Editing a nanobody against an ABM domain-containing protein

The target is an ABM domain-containing protein, possibly just one domain of it. The binding site combines a helical stretch, which supplies the side chains of arginine, tyrosine, glutamine and alanine, with neighboring strands and loops rich in acidic and aromatic residues.

Target sequence: MYGTLARARVKPGKADELARVFEQNVELPEGSISVSVLRTDSDPDQVFITGVFASREAYQRNAASPEQDARFRRMRELLVADPEWHDGEVIFARHRAEAESRA

Starting nanobody: EVQLVESGGGVVQPGGSLRLSCAASGSTVSGKIMAWYRQAPGKQRELVALIGFDGSTESADSVKGRFTISRVNAKDTVYLQMNSLRPEDTALYYCYMFEKYTTLRGRYWGQGTLVTVSS

Folding the sequences together gives this model.
């Protein structure tokens, strides 16, 4: 698994609006495992964005995608500056198994 | 500043071959994501081939087995070898670089080179 952890600062009071931009993306990119946006308790205008892909190849395809660039530009309008990107290999992850058939 | 200059486009008969080149300046091609995209008239730009950070390669299903991306780091150049060309391969072909730094990302496009496949 390969992914990113990005630190960003939203324009004052825009964290919920940022989350809505992610909600409007009905389908995750091919090979995406998870996306989350964390707003810190210490600073409500600071967010951490995580994205995890099944493989380095899936990450690279999405990173090079003009469609992803366009989605980022929409998100960028809510930020005071470019995010700090920290890309890397996931060296450990554990998720609780989902209930079969239905929740 | 980072610049990508494509060359090698032209007119070729169906079944023919071309080799596109993309020369990078202002940055190196080693350790980057390098890709070729194409855009035919009235169509969206689509990925053709990609070479990743680790040198792994992949191609779109429509060109798999016919097109090969390669990278020569000493020349800061990326190539697209196009074999068994078909009329539907006619398009403007763009070189693309995704470059990342510790906290920033750069995305760079070449101006494109035209490939026309016609009988």

Residues are numbered sequentially along each chain, without an antibody numbering scheme. All structures and effects here come from computer prediction, and none has been confirmed by experiment.

At the start, the nanobody's CDR2 meets target Y59, Q60 and R61, while its framework residues Y37 and W109 rest on target P66. CDR3 reaches from target A63, A64 and D69 to the strand residues Y2, W85 and D87. Every edit is in the nanobody, and each design is compared with the parent sequence, meaning the best one so far.

1. What happens with G52S in CDR2, where glycine grazes target Q60, and F98M in CDR3, where the ring packs against target A63? The calculation disfavors the pair, and no reliable binding pose emerges. Serine may crowd a tight spot, or flexible methionine may cover the alanine less well than a ring.

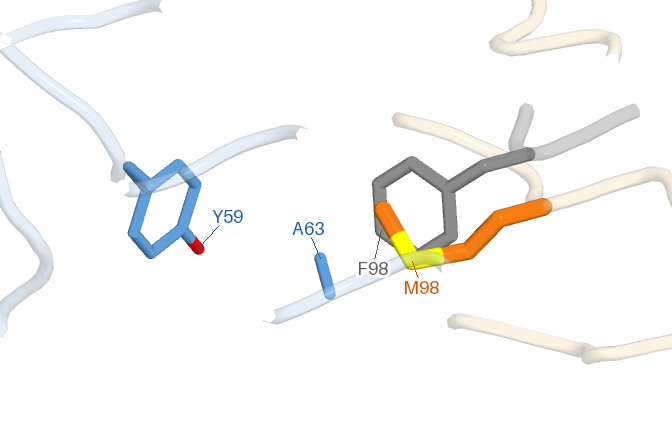
F98M is shown near target Y59 and A63, with the old side chain gray, the new one orange and target residues blue. In every panel, a dashed line is a polar contact in that particular model; some don't hold up in repeat predictions, and the text doesn't count them.

2. How does CDR2 respond to L50D and S56R, given that L50 packs against target Q60 and S56 only brushes it? Predicted affinity falls, and the model cannot place the nanobody with confidence. Aspartate puts a charge where leucine offered nonpolar packing, a plausible cost, though the added arginine could also be responsible.

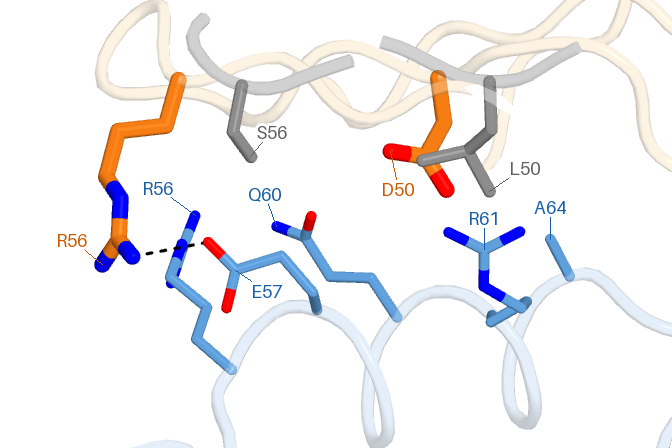
L50D and S56R are shown with target R56, E57, Q60, R61 and A64.

3. What comes of D54N in CDR2, where aspartate lightly touches target R56 and Q60, and L104W in CDR3, where leucine lies against target D82? The modelled interface deteriorates, leaving no dependable pose. Losing a negative charge near the target's arginine may hurt, as may the bulk of tryptophan.

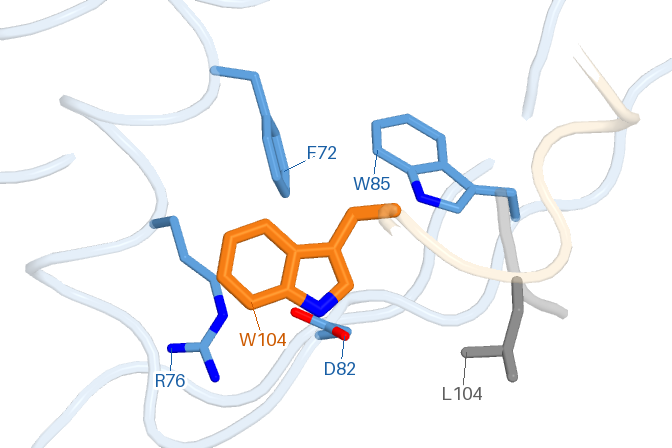
L104W, laid onto the parent's pose, is shown with target F72, R76, D82 and W85.

4. What follows from Y96F and Y101G in CDR3, where Y96 rests on target A64 and Y101 has no lasting contact? Predicted affinity rises, and this design becomes the parent sequence. F96 still covers A64, while G101 just reaches target W85. Nanobody T102 gains a backbone-to-backbone hydrogen bond with W85, and F53 gains packing on target Y2 and R56, although T103 loses its packing on target E84. Glycine may let the loop settle along the strand, but the two edits' contributions cannot be separated.

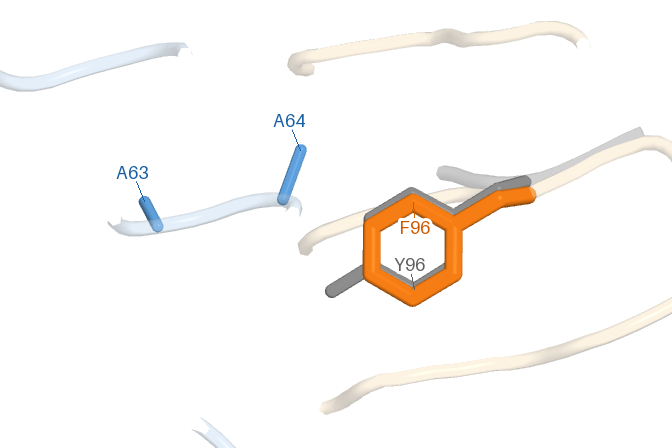
Y96F is shown beside target A63 and A64.

5. What is the effect of F53N and D54S in CDR2? F53 packs against target Y2, R56, Y59 and Q60 and hydrogen-bonds to Q60 through its backbone, while D54 skims R56 and Q60. The calculation strongly disfavors this design and finds no convincing pose. Small, polar asparagine probably cannot replace the ring's broad contact, though the lost charge may contribute.

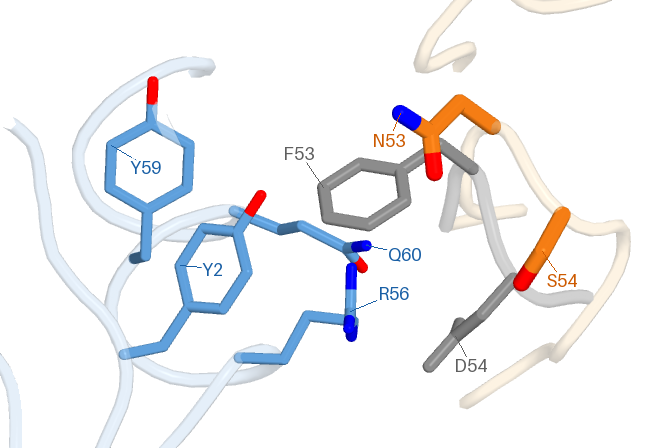
F53N and D54S are shown with target Y2, R56, Y59 and Q60.

6. How do E58D and F96S fare, when E58 in CDR2 packs and forms a salt bridge with target R61, and F96 covers target A64? Predicted affinity falls sharply, and the pose becomes uncertain. Aspartate keeps the charge but may be too short to reach the arginine, while serine gives up most of the nonpolar surface at 96.

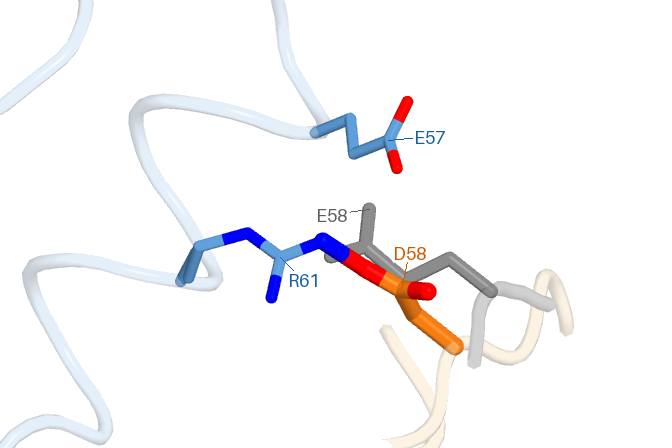
E58D is shown near target E57 and R61.

7. What about F53I with F96Y, altering the ring that lies against target Y2, R56, Y59 and Q60 and the one on target A64? The modelled interface deteriorates badly, with no trustworthy pose. Tyrosine at 96 worked in the starting pose, so suspicion falls mainly on isoleucine, which is hydrophobic but branched where phenylalanine is flat.

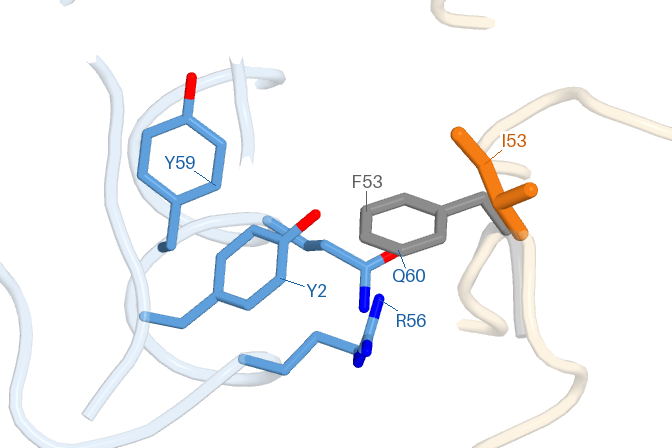
F53I is shown among target Y2, R56, Y59 and Q60.

8. What do E99L and K100R do in CDR3, where E99 has no stable contact and K100 packs and forms a salt bridge with target D87? The calculation favors them, and both are carried forward. R100 keeps the salt bridge and hydrogen-bonds to target Y2, while L99 stays off the target. Arginine's broad charged tip may suit these two partners, though removing a negative charge near an acidic strand could also help.

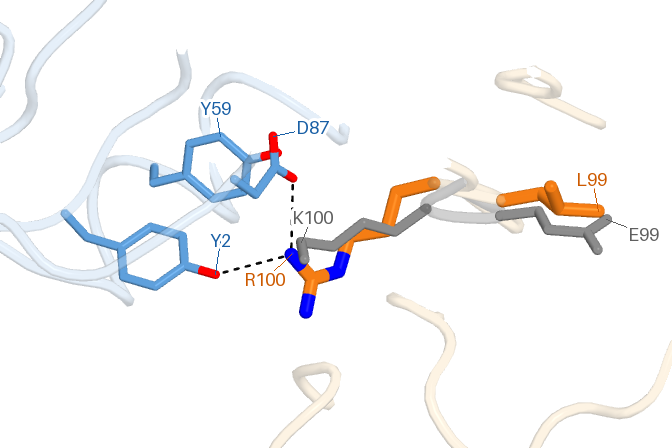
K100R and E99L are shown with target Y2, Y59 and D87.

9. Where do F53L and R100K lead, with F53 nestled against target Y2, R56, Y59 and Q60, and R100 linking target Y2 and D87? Predicted affinity falls steeply, and no clear pose remains. Lysine at 100 supported a pose earlier, so leucine is the likelier cause, suggesting that hydrophobicity alone is insufficient at 53.

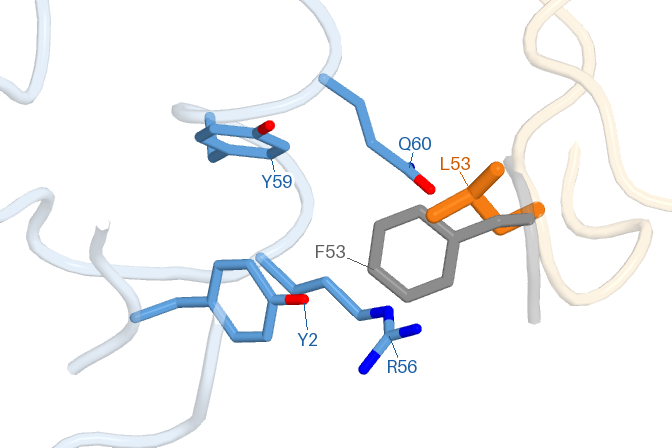
F53L is shown with target Y2, R56, Y59 and Q60.

10. What results from R100H and R107M in CDR3? R100 binds target Y2 and D87, while R107 hydrogen-bonds to the backbone of target A63, packs against Q68 and D69, and forms a salt bridge with D69. The design is heavily disfavored by the calculation and has no settled pose. Short, mostly neutral histidine may serve D87 poorly, and methionine cannot donate the hydrogen bond to A63.

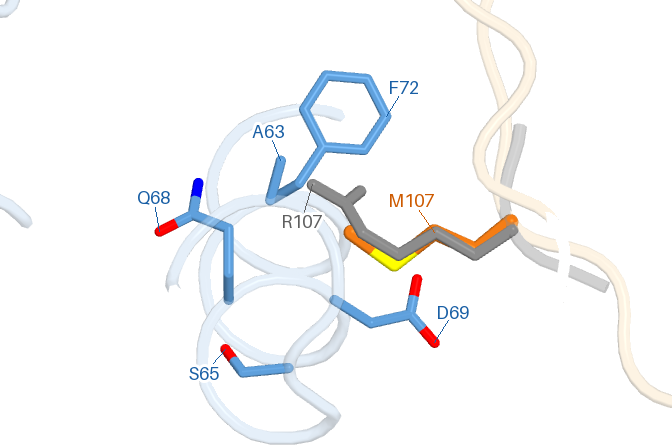
R107M is shown with target A63, S65, Q68, D69 and F72.

11. How does the interface take R100K and T103S, where R100 engages target Y2 and D87, and T103 in CDR3 grazes target D82 and P83? The modelled interface deteriorates. K100 retains the hydrogen bond and salt bridge and packs against target Y59 and D87, while S103 makes the same faint contacts as threonine. The contacts do not explain the decline.

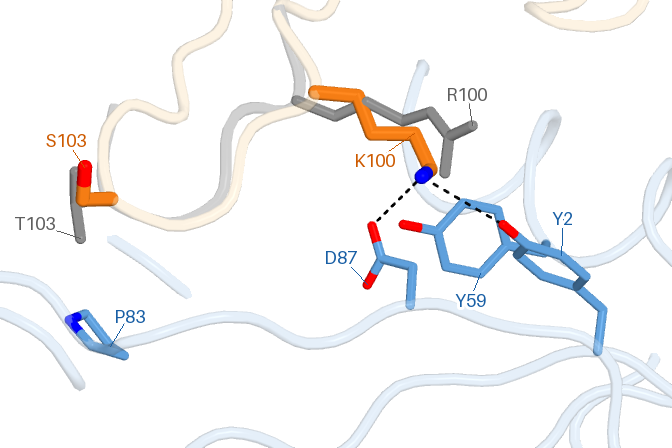
R100K and T103S are shown with target Y2, Y59, P83 and D87.

12. What does R105W do on its own, replacing a CDR3 arginine that lies on target W85 and forms a salt bridge with target D87? Predicted affinity falls a long way, and the model loses confidence in the pose. Arginine can both stack on a ring and pair with an acid. Tryptophan lacks the charge and may be too bulky here.

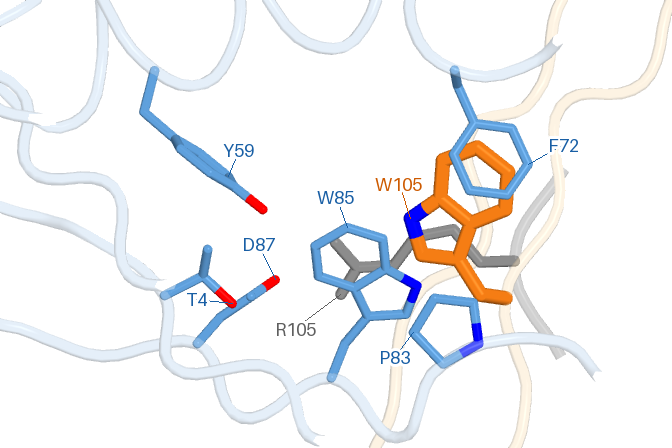
R105W is shown with target T4, Y59, F72, P83, W85 and D87.

13. What happens with L104K and R107H in CDR3? L104 now has no persistent contact, while R107 hydrogen-bonds to the backbone of target A63, packs against Q68 and D69, and pairs with D69's charge. The modelled interface improves, making this the parent sequence. H107 loses the salt bridge but keeps the other contacts and adds packing on target F72, while K104 makes no lasting contact. A ring that donates a hydrogen bond may fit well here, though lysine's charge near the target's acids could share the credit.

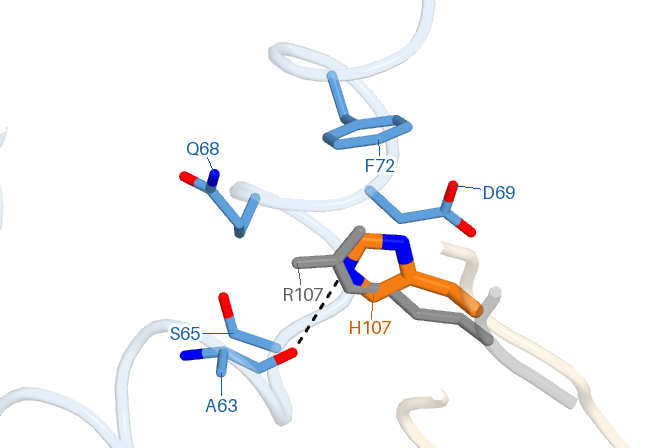
R107H is shown with target A63, S65, Q68, D69 and F72.

14. How do F53Y and F96S compare with the parent sequence, whose F53 packs against target Y2, Y59 and Q60 and whose F96 rests on target A64? The calculation disfavors them by a wide margin. Y53 keeps only the packing and backbone hydrogen bond with Q60, and S96 loses steady contact. Nanobody I33 and F98 now touch A64, and L47 touches target R61, but R100 loses its bond to Y2, and R105 its contacts with Y59 and target W85. The added hydroxyl or the missing ring may shift the whole nanobody.

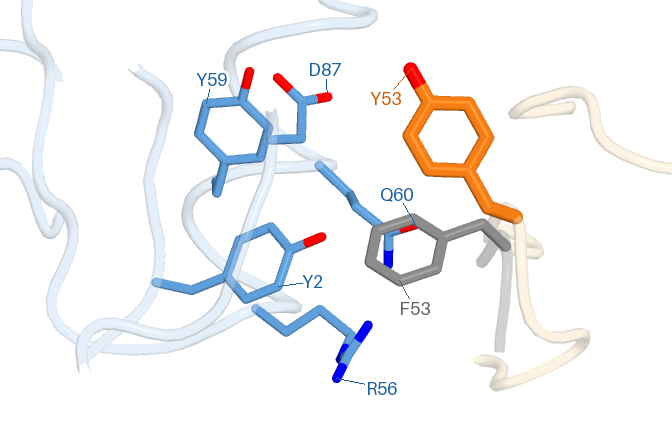
F53Y is shown with target Y2, R56, Y59, Q60 and D87.

15. What comes of L50V and T102Y, where L50 packs against target Q60 and T102 in CDR3 pairs its backbone with that of target W85? Predicted affinity falls markedly. Y102 keeps the backbone bond, hydrogen-bonds to target E84 and packs against E84 and H86, and nanobody T103 also gains packing on E84. V50, however, leaves Q60 and only brushes target A64. That loss may outweigh the new contacts, or the tyrosine may carry a cost of its own.

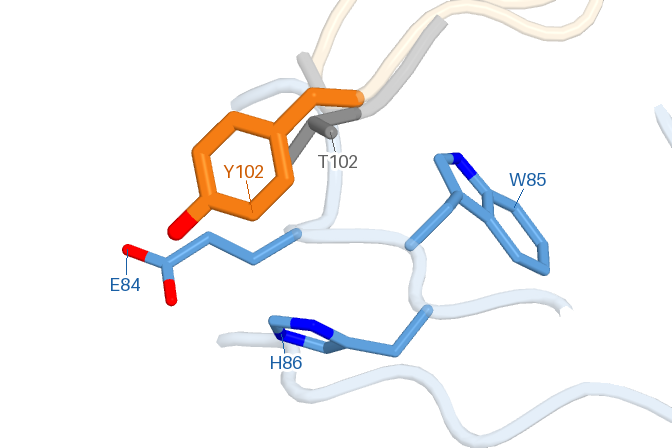
T102Y is shown beside target E84, W85 and H86.

16. What does R100K do alone, at the position that hydrogen-bonds to target Y2 and forms a salt bridge with target D87? The calculation disfavors it. Lysine keeps both interactions and packs against target Y2, Y59 and D87. This isolates a preference for arginine that the contacts do not explain, perhaps reflecting the geometry of its flat guanidinium group.

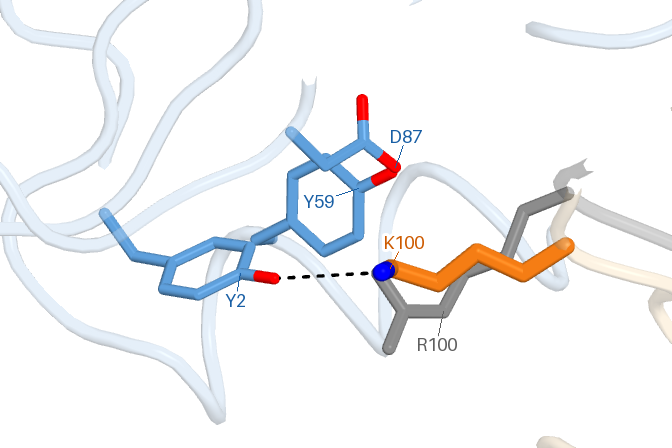
R100K is shown with target Y2, Y59 and D87.

17. What is the effect of F53R and T103F, when F53 lies against target Y2, Y59 and Q60, and T103 skims target D82 and P83? The modelled interface deteriorates severely, and no credible pose is found. Arginine at 53 would bring a positive charge near target R56, while phenylalanine at 103 may crowd the target's loop.

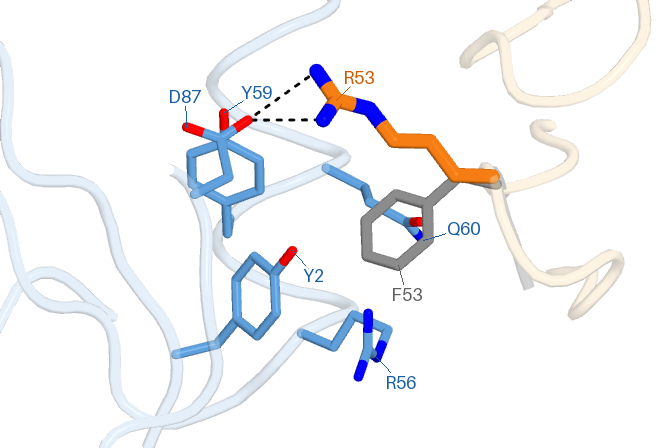
F53R is shown with target Y2, R56, Y59, Q60 and D87.

18. How do G52S and F53Y fare together, with G52 grazing target Q60 and F53 packed against target Y2, Y59 and Q60? Predicted affinity falls greatly, and the pose is unresolved. Each edit has appeared in another disfavored pair, hinting that this part of CDR2 has little spare room, although neither is tested alone.

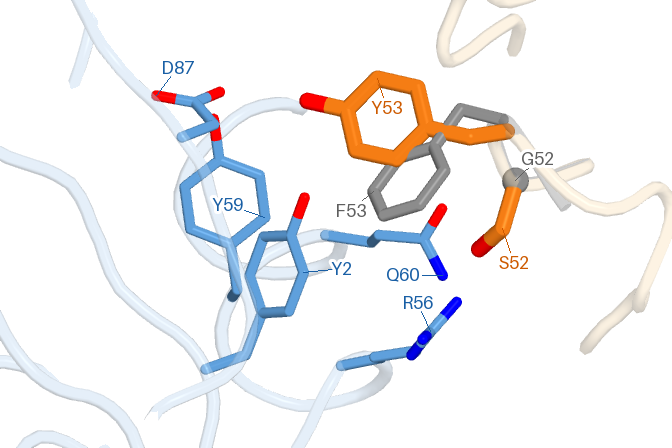
F53Y and G52S, laid onto the parent's pose, are shown with target Y2, R56, Y59, Q60 and D87.

19. What does K32Q do in CDR1, where lysine has no regular contact with the target? The calculation favors the edit, and it is kept. Glutamine makes no steady contact either, but nanobody F98 gains packing on target F72. The effect is presumably indirect, perhaps through a change in charge or in how the loops sit.

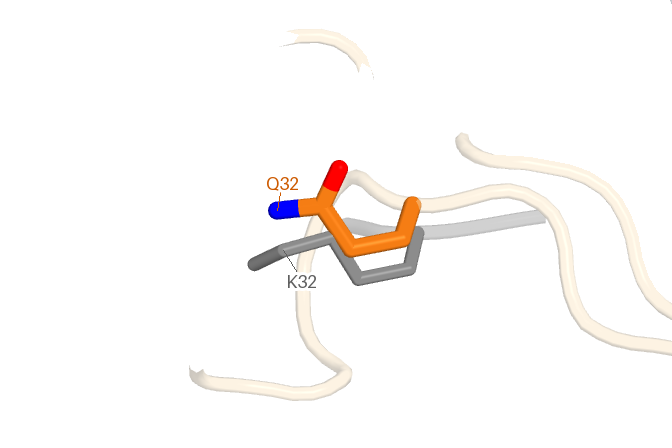
K32Q is shown with no target residue close enough to be drawn.

Design 19 is the best overall, with a confidently modelled interface and a predicted affinity far above that of the start. It carries K32Q, Y96F, E99L, K100R, Y101G, L104K and R107H.

Final nanobody: EVQLVESGGGVVQPGGSLRLSCAASGSTVSGQIMAWYRQAPGKQRELVALIGFDGSTESADSVKGRFTISRVNAKDTVYLQMNSLRPEDTALYYCFMFLRGTTKRGHYWGQGTLVTVSS

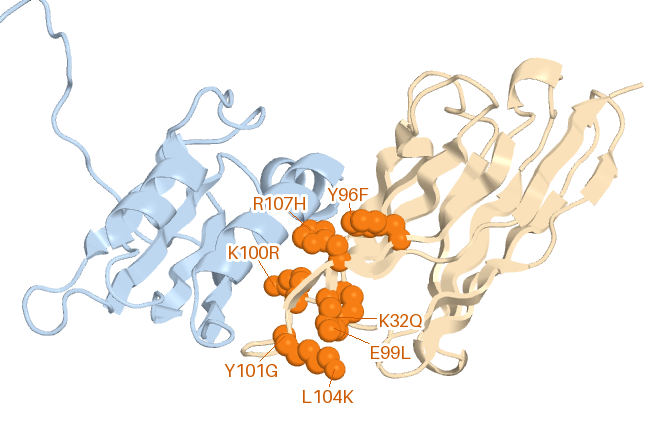
The final complex is shown with the target pale blue, the nanobody pale orange and the side chains that differ from the start as orange spheres.

So what does this target want from a binder? Around target Y2, R56, Y59 and Q60, the predictions favor phenylalanine at nanobody position 53. Every design replacing it fares far worse, although each also carries a second edit. Nearby, they favor keeping glycine at 52, leucine at 50 against Q60, and the acids D54 and E58, which pair with target R56 and R61 in the final model.

On the strand side, the predictions favor arginines at 100 and 105, both paired with target D87, with R100 also bonding to Y2 and R105 lying on W85. These preferences are the clearest, since R100K and R105W are each disfavored alone. The backbone of T102 pairs with target W85, next to a flexible glycine at 101.

Along the helical surface, the favored design places phenylalanines at 96 and 98 over target A64, A63 and F72. Histidine at 107 bonds to the A63 backbone and packs against Q68, D69 and F72, while framework Y37 and W109 cover target P66.

The predictions argue against shrinking these packing residues, removing the positive charges beside D87, or adding large rings at 102 through 105, though most of that evidence comes from paired edits. Additional contacts do not by themselves mean higher predicted affinity, and a residue away from the interface, such as 32, can still matter.